# Mutating a nanobody against the MnmE G domain

The target is the TrmE-type G domain of the tRNA modification GTPase MnmE from Nostoc sp.

Target sequence: GLKVAIVGRPNVGKSSLLNAWSQSDRAIVTDLPGTTRDVVESQLVVGGIPVQVLDTAGIRETSDQVEKIGVERSRQAANTADLVLLTIDAATGWTTGDQEIYEQVKHRPLILVMNKIDLVEKQLITSLEYPENITQIVHTAAAQKQGIDSLETAILEIVQ

Starting nanobody, numbered sequentially rather than by an antibody scheme: QVQLQESGGGLVQPGGSLRLSCAASGFTSGIIRSSWVRQAPGEGREWVSSILVSNGDTYYDDSVKGRFTIARDNVKNTLYLLMDSLKSDDTAVYYCTTITESPNGYSSKRVWGQGTQVTVSS

In silico complex, binder last:
């Protein structure tokens, strides 16, 4: 399947993005007798394509989230990823920390995920600067489950 | 999808002037920002100027401020770069690029033109 790395500075919403994306049964919940489906957080299906999210344990880690650790973790994930979801906080825009992570992952196919759009005005979002080579941008409010369909569409466009 | 086609490049002497054009076609109603970016031989891409569609605000790199003017014709969907007082350092391939927002507002794409060569030499 497609190996996807979700990367970004601490607190940009990587965990919320994974939550919104990985909830395979949030629309339909069934209790089938004698059957338990193992829900592997890292295993998804996007438009019929199997997707594996790399390093979900690192995405869930909440302690000691210093930017240097995030940069190295991003470099390691990008070594095996087919696609990188570079997540930034739309309220802070593109920071030096985002640039450091980008430098480690920019050799891979990449989607920029501008998260937390519910916290900023539209005009600010449209004026945000980011590296010129980034061509696919998705706007999300992951905690509100907004923009996820567009993220899946962007993934399908990159891999097809 | 948006397609971009630049024109107006050429050879010009130092101190001369040139006007670049970039015609946009396709889904042009979604364009929210238009820019010129240049690339000299053996160098990376260098942002030159941008214009926001919503309010017409313009922005320039310091190296071109006062010499270059970006403008957009919203009716013809054509972006311009008026270049005055050209220097040898302005020699580059000039690219038109746009950010286009999807109708639902949850995605954007950057689209590039093919570039037009500007050569400033005596």
């Amino acid at each position: 399947g497609l190996k996807v790395a979700i990367v970004g500075r601490p607190n940009v919403g990587k965990s919320s993005l994974l939550n919104a994306w990985s909830q395979s049964d949030r629309a339909i919940v069934t209790d089938l007798p004698g059957t338990t489906r193992d829900v592997v957080e890292s295993q998804l299906v996007v438009g019929g394509i199997p997707v594996q999210v790399l390093d979900t344990a690192g995405i869930r880690e909440t302690s000691d989230q210093v930017e240097k650790i995030g940069v190295e973790r991003s470099r390691q994930a990008a070594n095996t990823a087919d696609l990188v979801l570079l997540t930034i906080d739309a309220a802070t825009g593109w920071t030096t920390g985002d640039q450091e992570i980008y430098e480690q992952v920019k050799h891979r196919p990449l989607i920029l995920v501008m998260n937390k759009i519910d916290l900023v005005e539209k005009q600010l979002i449209t004026s945000l600067e980011y590296p010129e080579n980034i061509t696919q941008i998705v706007h999300t409010a992951a905690a509100q489950k907004q923009g996820i369909d567009s993220l899946e569409t962007a993934i399908l466009e990159i891999v097809q | 999808q948006v397609q971009l086609q630049e024109s107006g490049g050429g050879l010009v002497q130092p101190g001369g002037s040139l006007r670049l054009s970039c015609a946009a076609s396709g889904f042009t109603s979604g364009i929210i920002r238009s820019s010129w970016v240049r690339q000299a031989p053996g160098e990376g891409r260098e942002w030159v100027s941008s214009i926001l569609v919503s309010n017409g605000d313009t922005y320039y790199d310091d190296s071109v401020k006062g010499r270059f003017t970006i403008a957009r014709d919203n009716v013809k969907n054509t972006l311009y770069l008026l270049m005055d007082s050209l220097k040898s350092d302005d020699t580059a391939v000039y690219y038109c690029t746009t950010i286009t927002e999807s109708p639902n507002g949850y995605s954007s794409k950057r689209v590039w033109g093919q570039g037009t060569q500007v050569t400033v030499s005596s």

All structures and binding changes here are computational predictions, not experimental observations.

## R33K

Would you keep the R33K candidate or drop it? Keep it; predicted binding improves.

In the binder's CDR1, R33 hydrogen-bonds to the backbone of target T126 and L128. Lysine preserves those bonds and adds a salt bridge to target E129. Both side chains are positive, so the advantage probably lies in where the shorter lysine places its charge. This candidate becomes the running best.

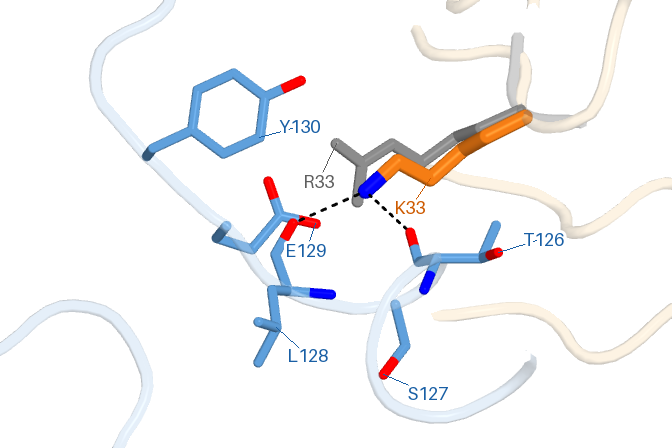
R33K beside target T126, S127, L128, E129 and Y130, with the old side chain gray, the new one orange and target residues blue. Throughout, dashed lines are the polar contacts of just the one model drawn; only those that persist from model to model count as bonds in the text.

## G30S and S107A

If the running best acquires G30S and S107A, which direction does binding move? Upward, the prediction says.

Binder position 30, in CDR1, has no lasting contact with the target before or after. In CDR3, S107 rests against target V138, whereas alanine only grazes I137, V138, H139 and S150. Elsewhere, binder S54 gains a hydrogen bond to target Q123. These contacts do not single out either mutation as the cause, and both carry forward.

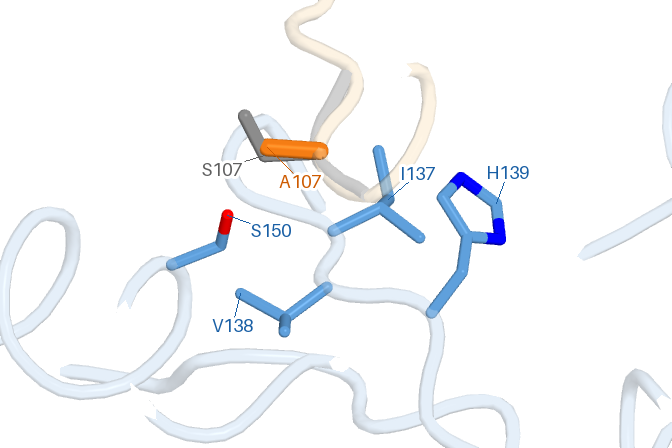
S107A with target I137, V138, H139 and S150.

## D57V and S108P

What consequence do D57V and S108P have for binding? It is predicted to become far weaker, so neither is kept.

Binder D57, in CDR2, has no steady partner on the target. Binder S108, in CDR3, lies against target I137, pairs with its backbone and hydrogen-bonds to H139. The mutant cannot be placed reliably on the target. Proline lacks a backbone amide hydrogen and suits strand pairing poorly, making it the likelier culprit, though D57V may contribute.

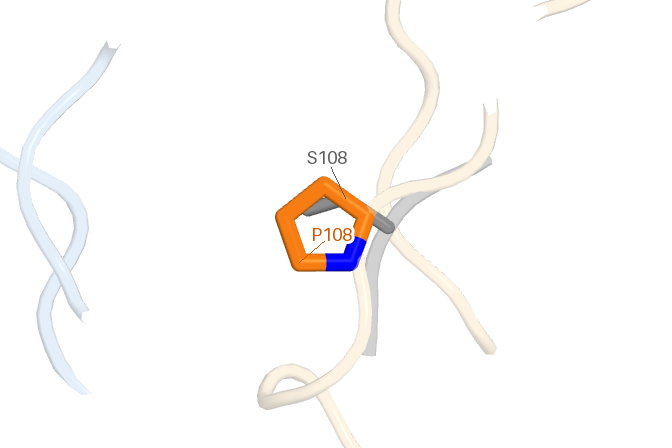
S108P, with the old binder overlaid on the new pose and no target residues drawn.

## K33Y, D57V and Y106L

Should K33Y with D57V and Y106L be considered a gain-of-binding candidate? No, it loses a great deal of predicted binding, and the running best stands.

Tyrosine at binder position 33 removes the charge that pairs with target E129. Leucine replaces the CDR3 ring that nestles against target I117, Q146 and G147, at a position whose backbone bonds to that of H139. D57V again alters a residue without steady contacts. No dependable binding arrangement emerges, and the blame cannot be divided.

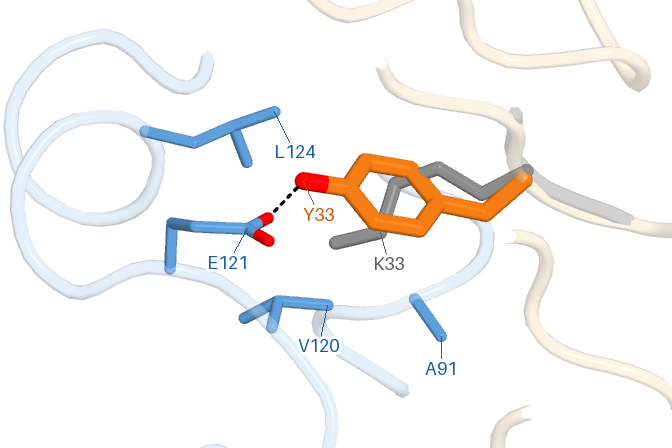
K33Y, with the old binder overlaid on the new pose, and target A91, V120, E121 and L124.

## K109Y

Tighter or looser binding after K109Y? Neither, really, as modelled.

In the binder's CDR3, K109 leans on target Q136 and forms a salt bridge with E157. Tyrosine lies against both and hydrogen-bonds to E157, perhaps compensating for the lost charge pair. Binder K33 and Y59 gain packing against target T126 and S127 respectively, while binder S54 loses its bond to Q123 and R110 its packing against target E132. K109 stays.

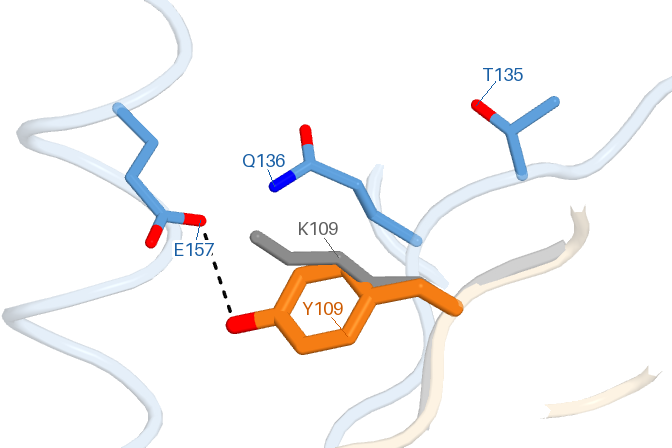
K109Y with target T135, Q136 and E157.

## K33H, Y106S and S108F

Can a candidate with K33H, Y106S and S108F out-bind the running best? No, it is predicted to fall far short and is dropped.

With no trustworthy pose, we can only reason from the old contacts. Histidine is mostly neutral and probably a poor partner for target E129. Serine is too small to cover target I117, Q146 and G147 as tyrosine does. Phenylalanine replaces a small polar residue beside target I137 and H139. Any of these could matter.

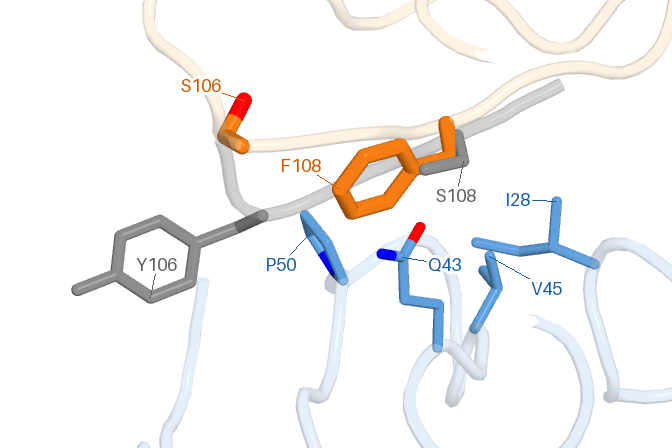
Y106S and S108F, with the old binder overlaid on the new pose, and target I28, Q43, V45 and P50.

## S108W

Would you keep S108W or drop it? Either way; predicted binding hardly shifts.

Like serine, tryptophan pairs with the backbone of target I137 and hydrogen-bonds to H139. It also spreads its packing to target I125, T126 and H139. Other contacts come and go: binder K33, for example, replaces I32 in packing against T126. Bulk at position 108 therefore seems tolerable when the backbone pairing survives, so size alone is unlikely to explain the previous result. S108 stays.

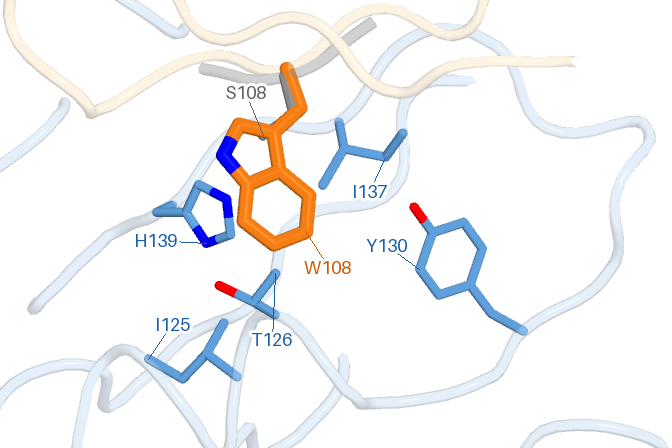
S108W with target I125, T126, Y130, I137 and H139.

## A107S

Suppose the running best acquires A107S: where does binding go? Probably nowhere; the prediction stays about flat.

The restored serine settles against target V138, which alanine only brushes. Binder R45 gains contact with target E132, while the binder loses the S54 hydrogen bond, the packing of S108 against I137 and the K109 salt bridge. Alanine thus appears unnecessary for the earlier gain, although it remains in the running best.

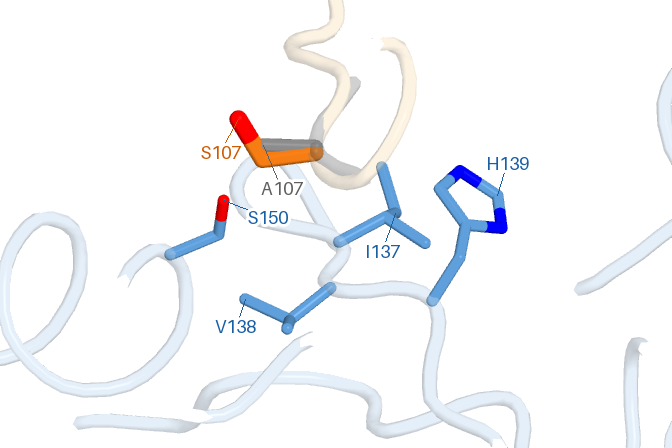
A107S with target I137, V138, H139 and S150.

## S30G and I32T

What do S30G and I32T do to binding? Very little; it is computed to be about the same.

Both sit in the binder's CDR1. Position 30 still has no stable target contact. I32 presses against target T126, which the smaller, more polar threonine scarcely reaches, and the bond from binder S54 to target Q123 disappears. Neither contact seems essential. The running best keeps S30 and I32.

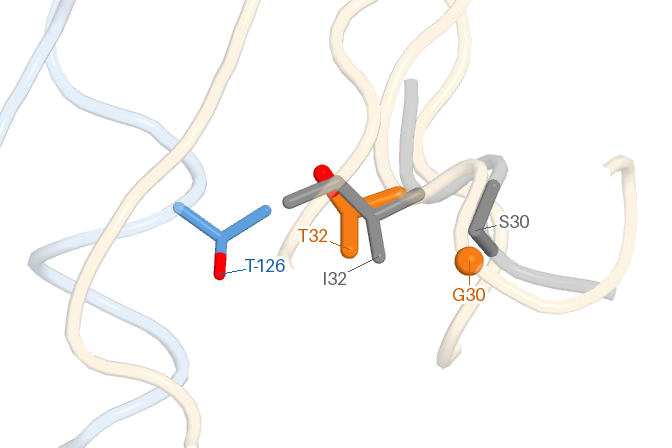
I32T and S30G with target T126.

## N104L

Does N104L count as a gain-of-binding mutation? No, it probably loses predicted binding.

In the binder's CDR3, N104 hydrogen-bonds to S150 on a target helix. Leucine is similar in size but has no polar side-chain group, and it finds no lasting contact. The missing bond is a plausible cause, although binder S54, S108 and R110 also shed contacts while K33 gains packing. N104 stays.

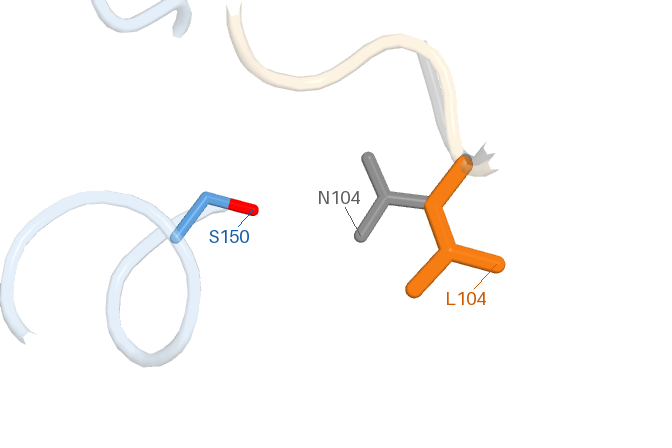
N104L with target S150.

## S29D, L52I and T100V

Is binding tighter or looser after S29D, L52I and T100V? Tighter, by prediction.

In the binder's CDR2, L52 touches target S127, and isoleucine, which branches closer to the backbone, meets T126 as well. Binder positions 29 in CDR1 and 100 in CDR3 have no persistent target contacts in either form. It is tempting to credit the added packing, but this candidate does not isolate it. All three mutations carry forward.

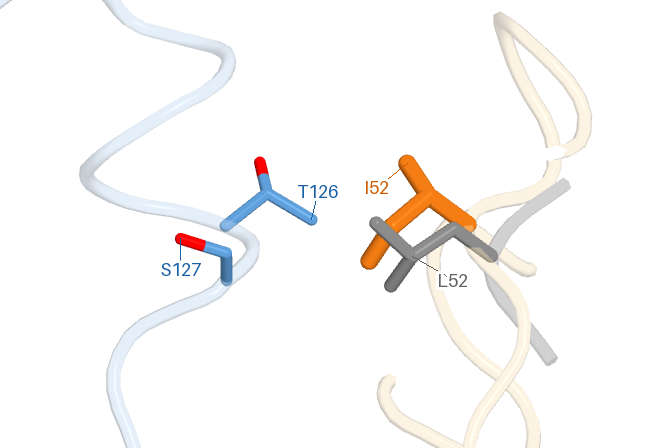
L52I with target T126 and S127.

## I52L

Can the I52L candidate out-bind the running best? No, the prediction is roughly a tie.

Leucine now reaches target T126 and S127 just as isoleucine does, and binder framework residue W47 gains contact with target E132. The preceding gain may therefore owe more to S29D, T100V or both, though their contacts do not explain how. I52 is retained.

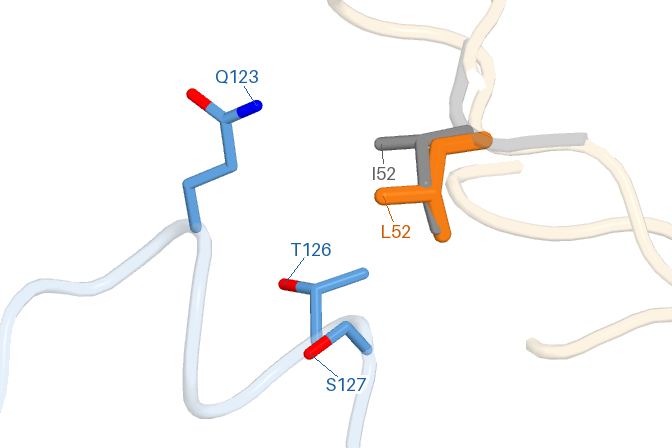
I52L with target Q123, T126 and S127.

## I32T and S108P

Would you keep or drop a candidate with I32T and S108P? Drop it; predicted binding suffers badly.

Beforehand, binder I32 touches target T126, while S108 bonds to target H139 and the backbone of I137. Afterward, the nanobody has no convincing placement. Proline at 108 again accompanies a large loss, this time without D57V, which strengthens the suspicion that it disrupts strand pairing.

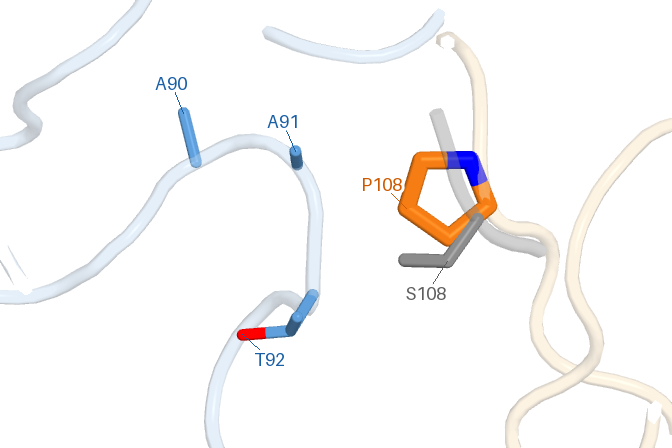
S108P, with the old binder overlaid on the new pose, and target A90, A91 and T92.

## I32T

If the running best acquires only I32T, which way does binding move? Most likely nowhere; it is modelled as about level.

Threonine gives up most of isoleucine's contact with target T126. Meanwhile, binder W47 meets target E132 and binder N55 hydrogen-bonds to target Q123. Since I32T is tolerated alone, S108P is the likely cause of the preceding loss. I32 stays.

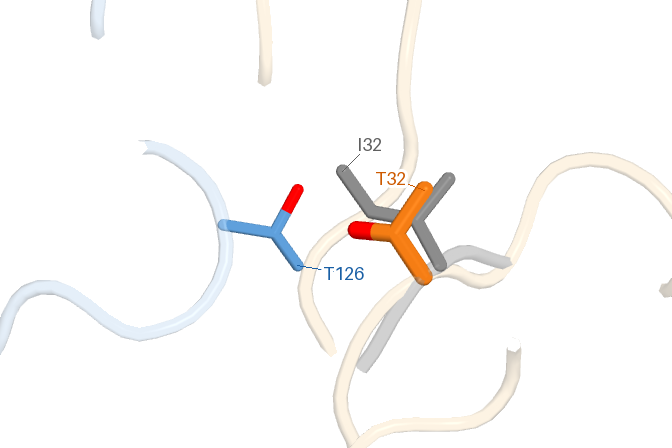
I32T with target T126.

## S29D, G30S, R33K, L52I, T100V and S107A together

The overall best design carries these six mutations. Its predicted binding is far better than that of the starting nanobody, with moderate confidence in the modelled interface.

Final sequence: QVQLQESGGGLVQPGGSLRLSCAASGFTDSIIKSSWVRQAPGEGREWVSSIIVSNGDTYYDDSVKGRFTIARDNVKNTLYLLMDSLKSDDTAVYYCTTIVESPNGYASKRVWGQGTQVTVSS

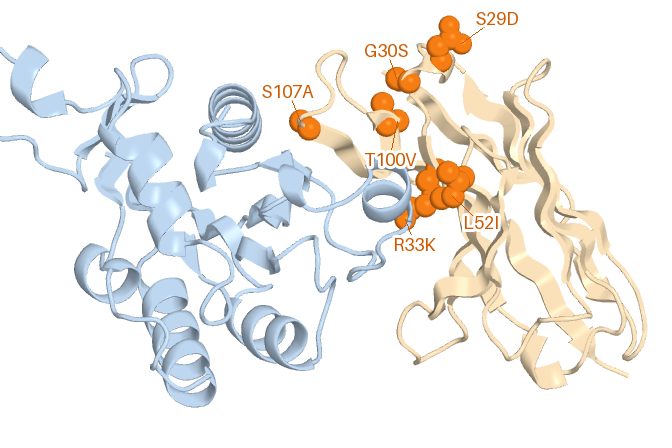
The whole final complex, with the target pale blue, the binder pale orange and side chains that differ from the start as orange spheres.

The predictions favor a CDR3 whose backbone, at binder Y106, S108 and R110, pairs with target H139, I137 and T135 respectively. Position 108 accepts serine or tryptophan. Lysine is preferred over arginine at binder position 33, facing target E129, and a hydrogen-bonding asparagine probably suits 104, facing S150. Tyrosine at 106 covers target I117, Q146 and G147 and looks worth keeping, although it is never changed alone. Binder E101 pairs with target K122, and binder V37, R110 and W112 gather around target E132, but their importance is untested.

There is latitude elsewhere in the binder: isoleucine or threonine at 32, leucine or isoleucine at 52, alanine or serine at 107, and lysine or tyrosine at 109. The predictions support keeping D29 and V100 together, despite their lack of steady contacts. They lean against leucine at 104, and strongly disfavor both the tested combinations that replace K33 and Y106 and those that put proline at 108.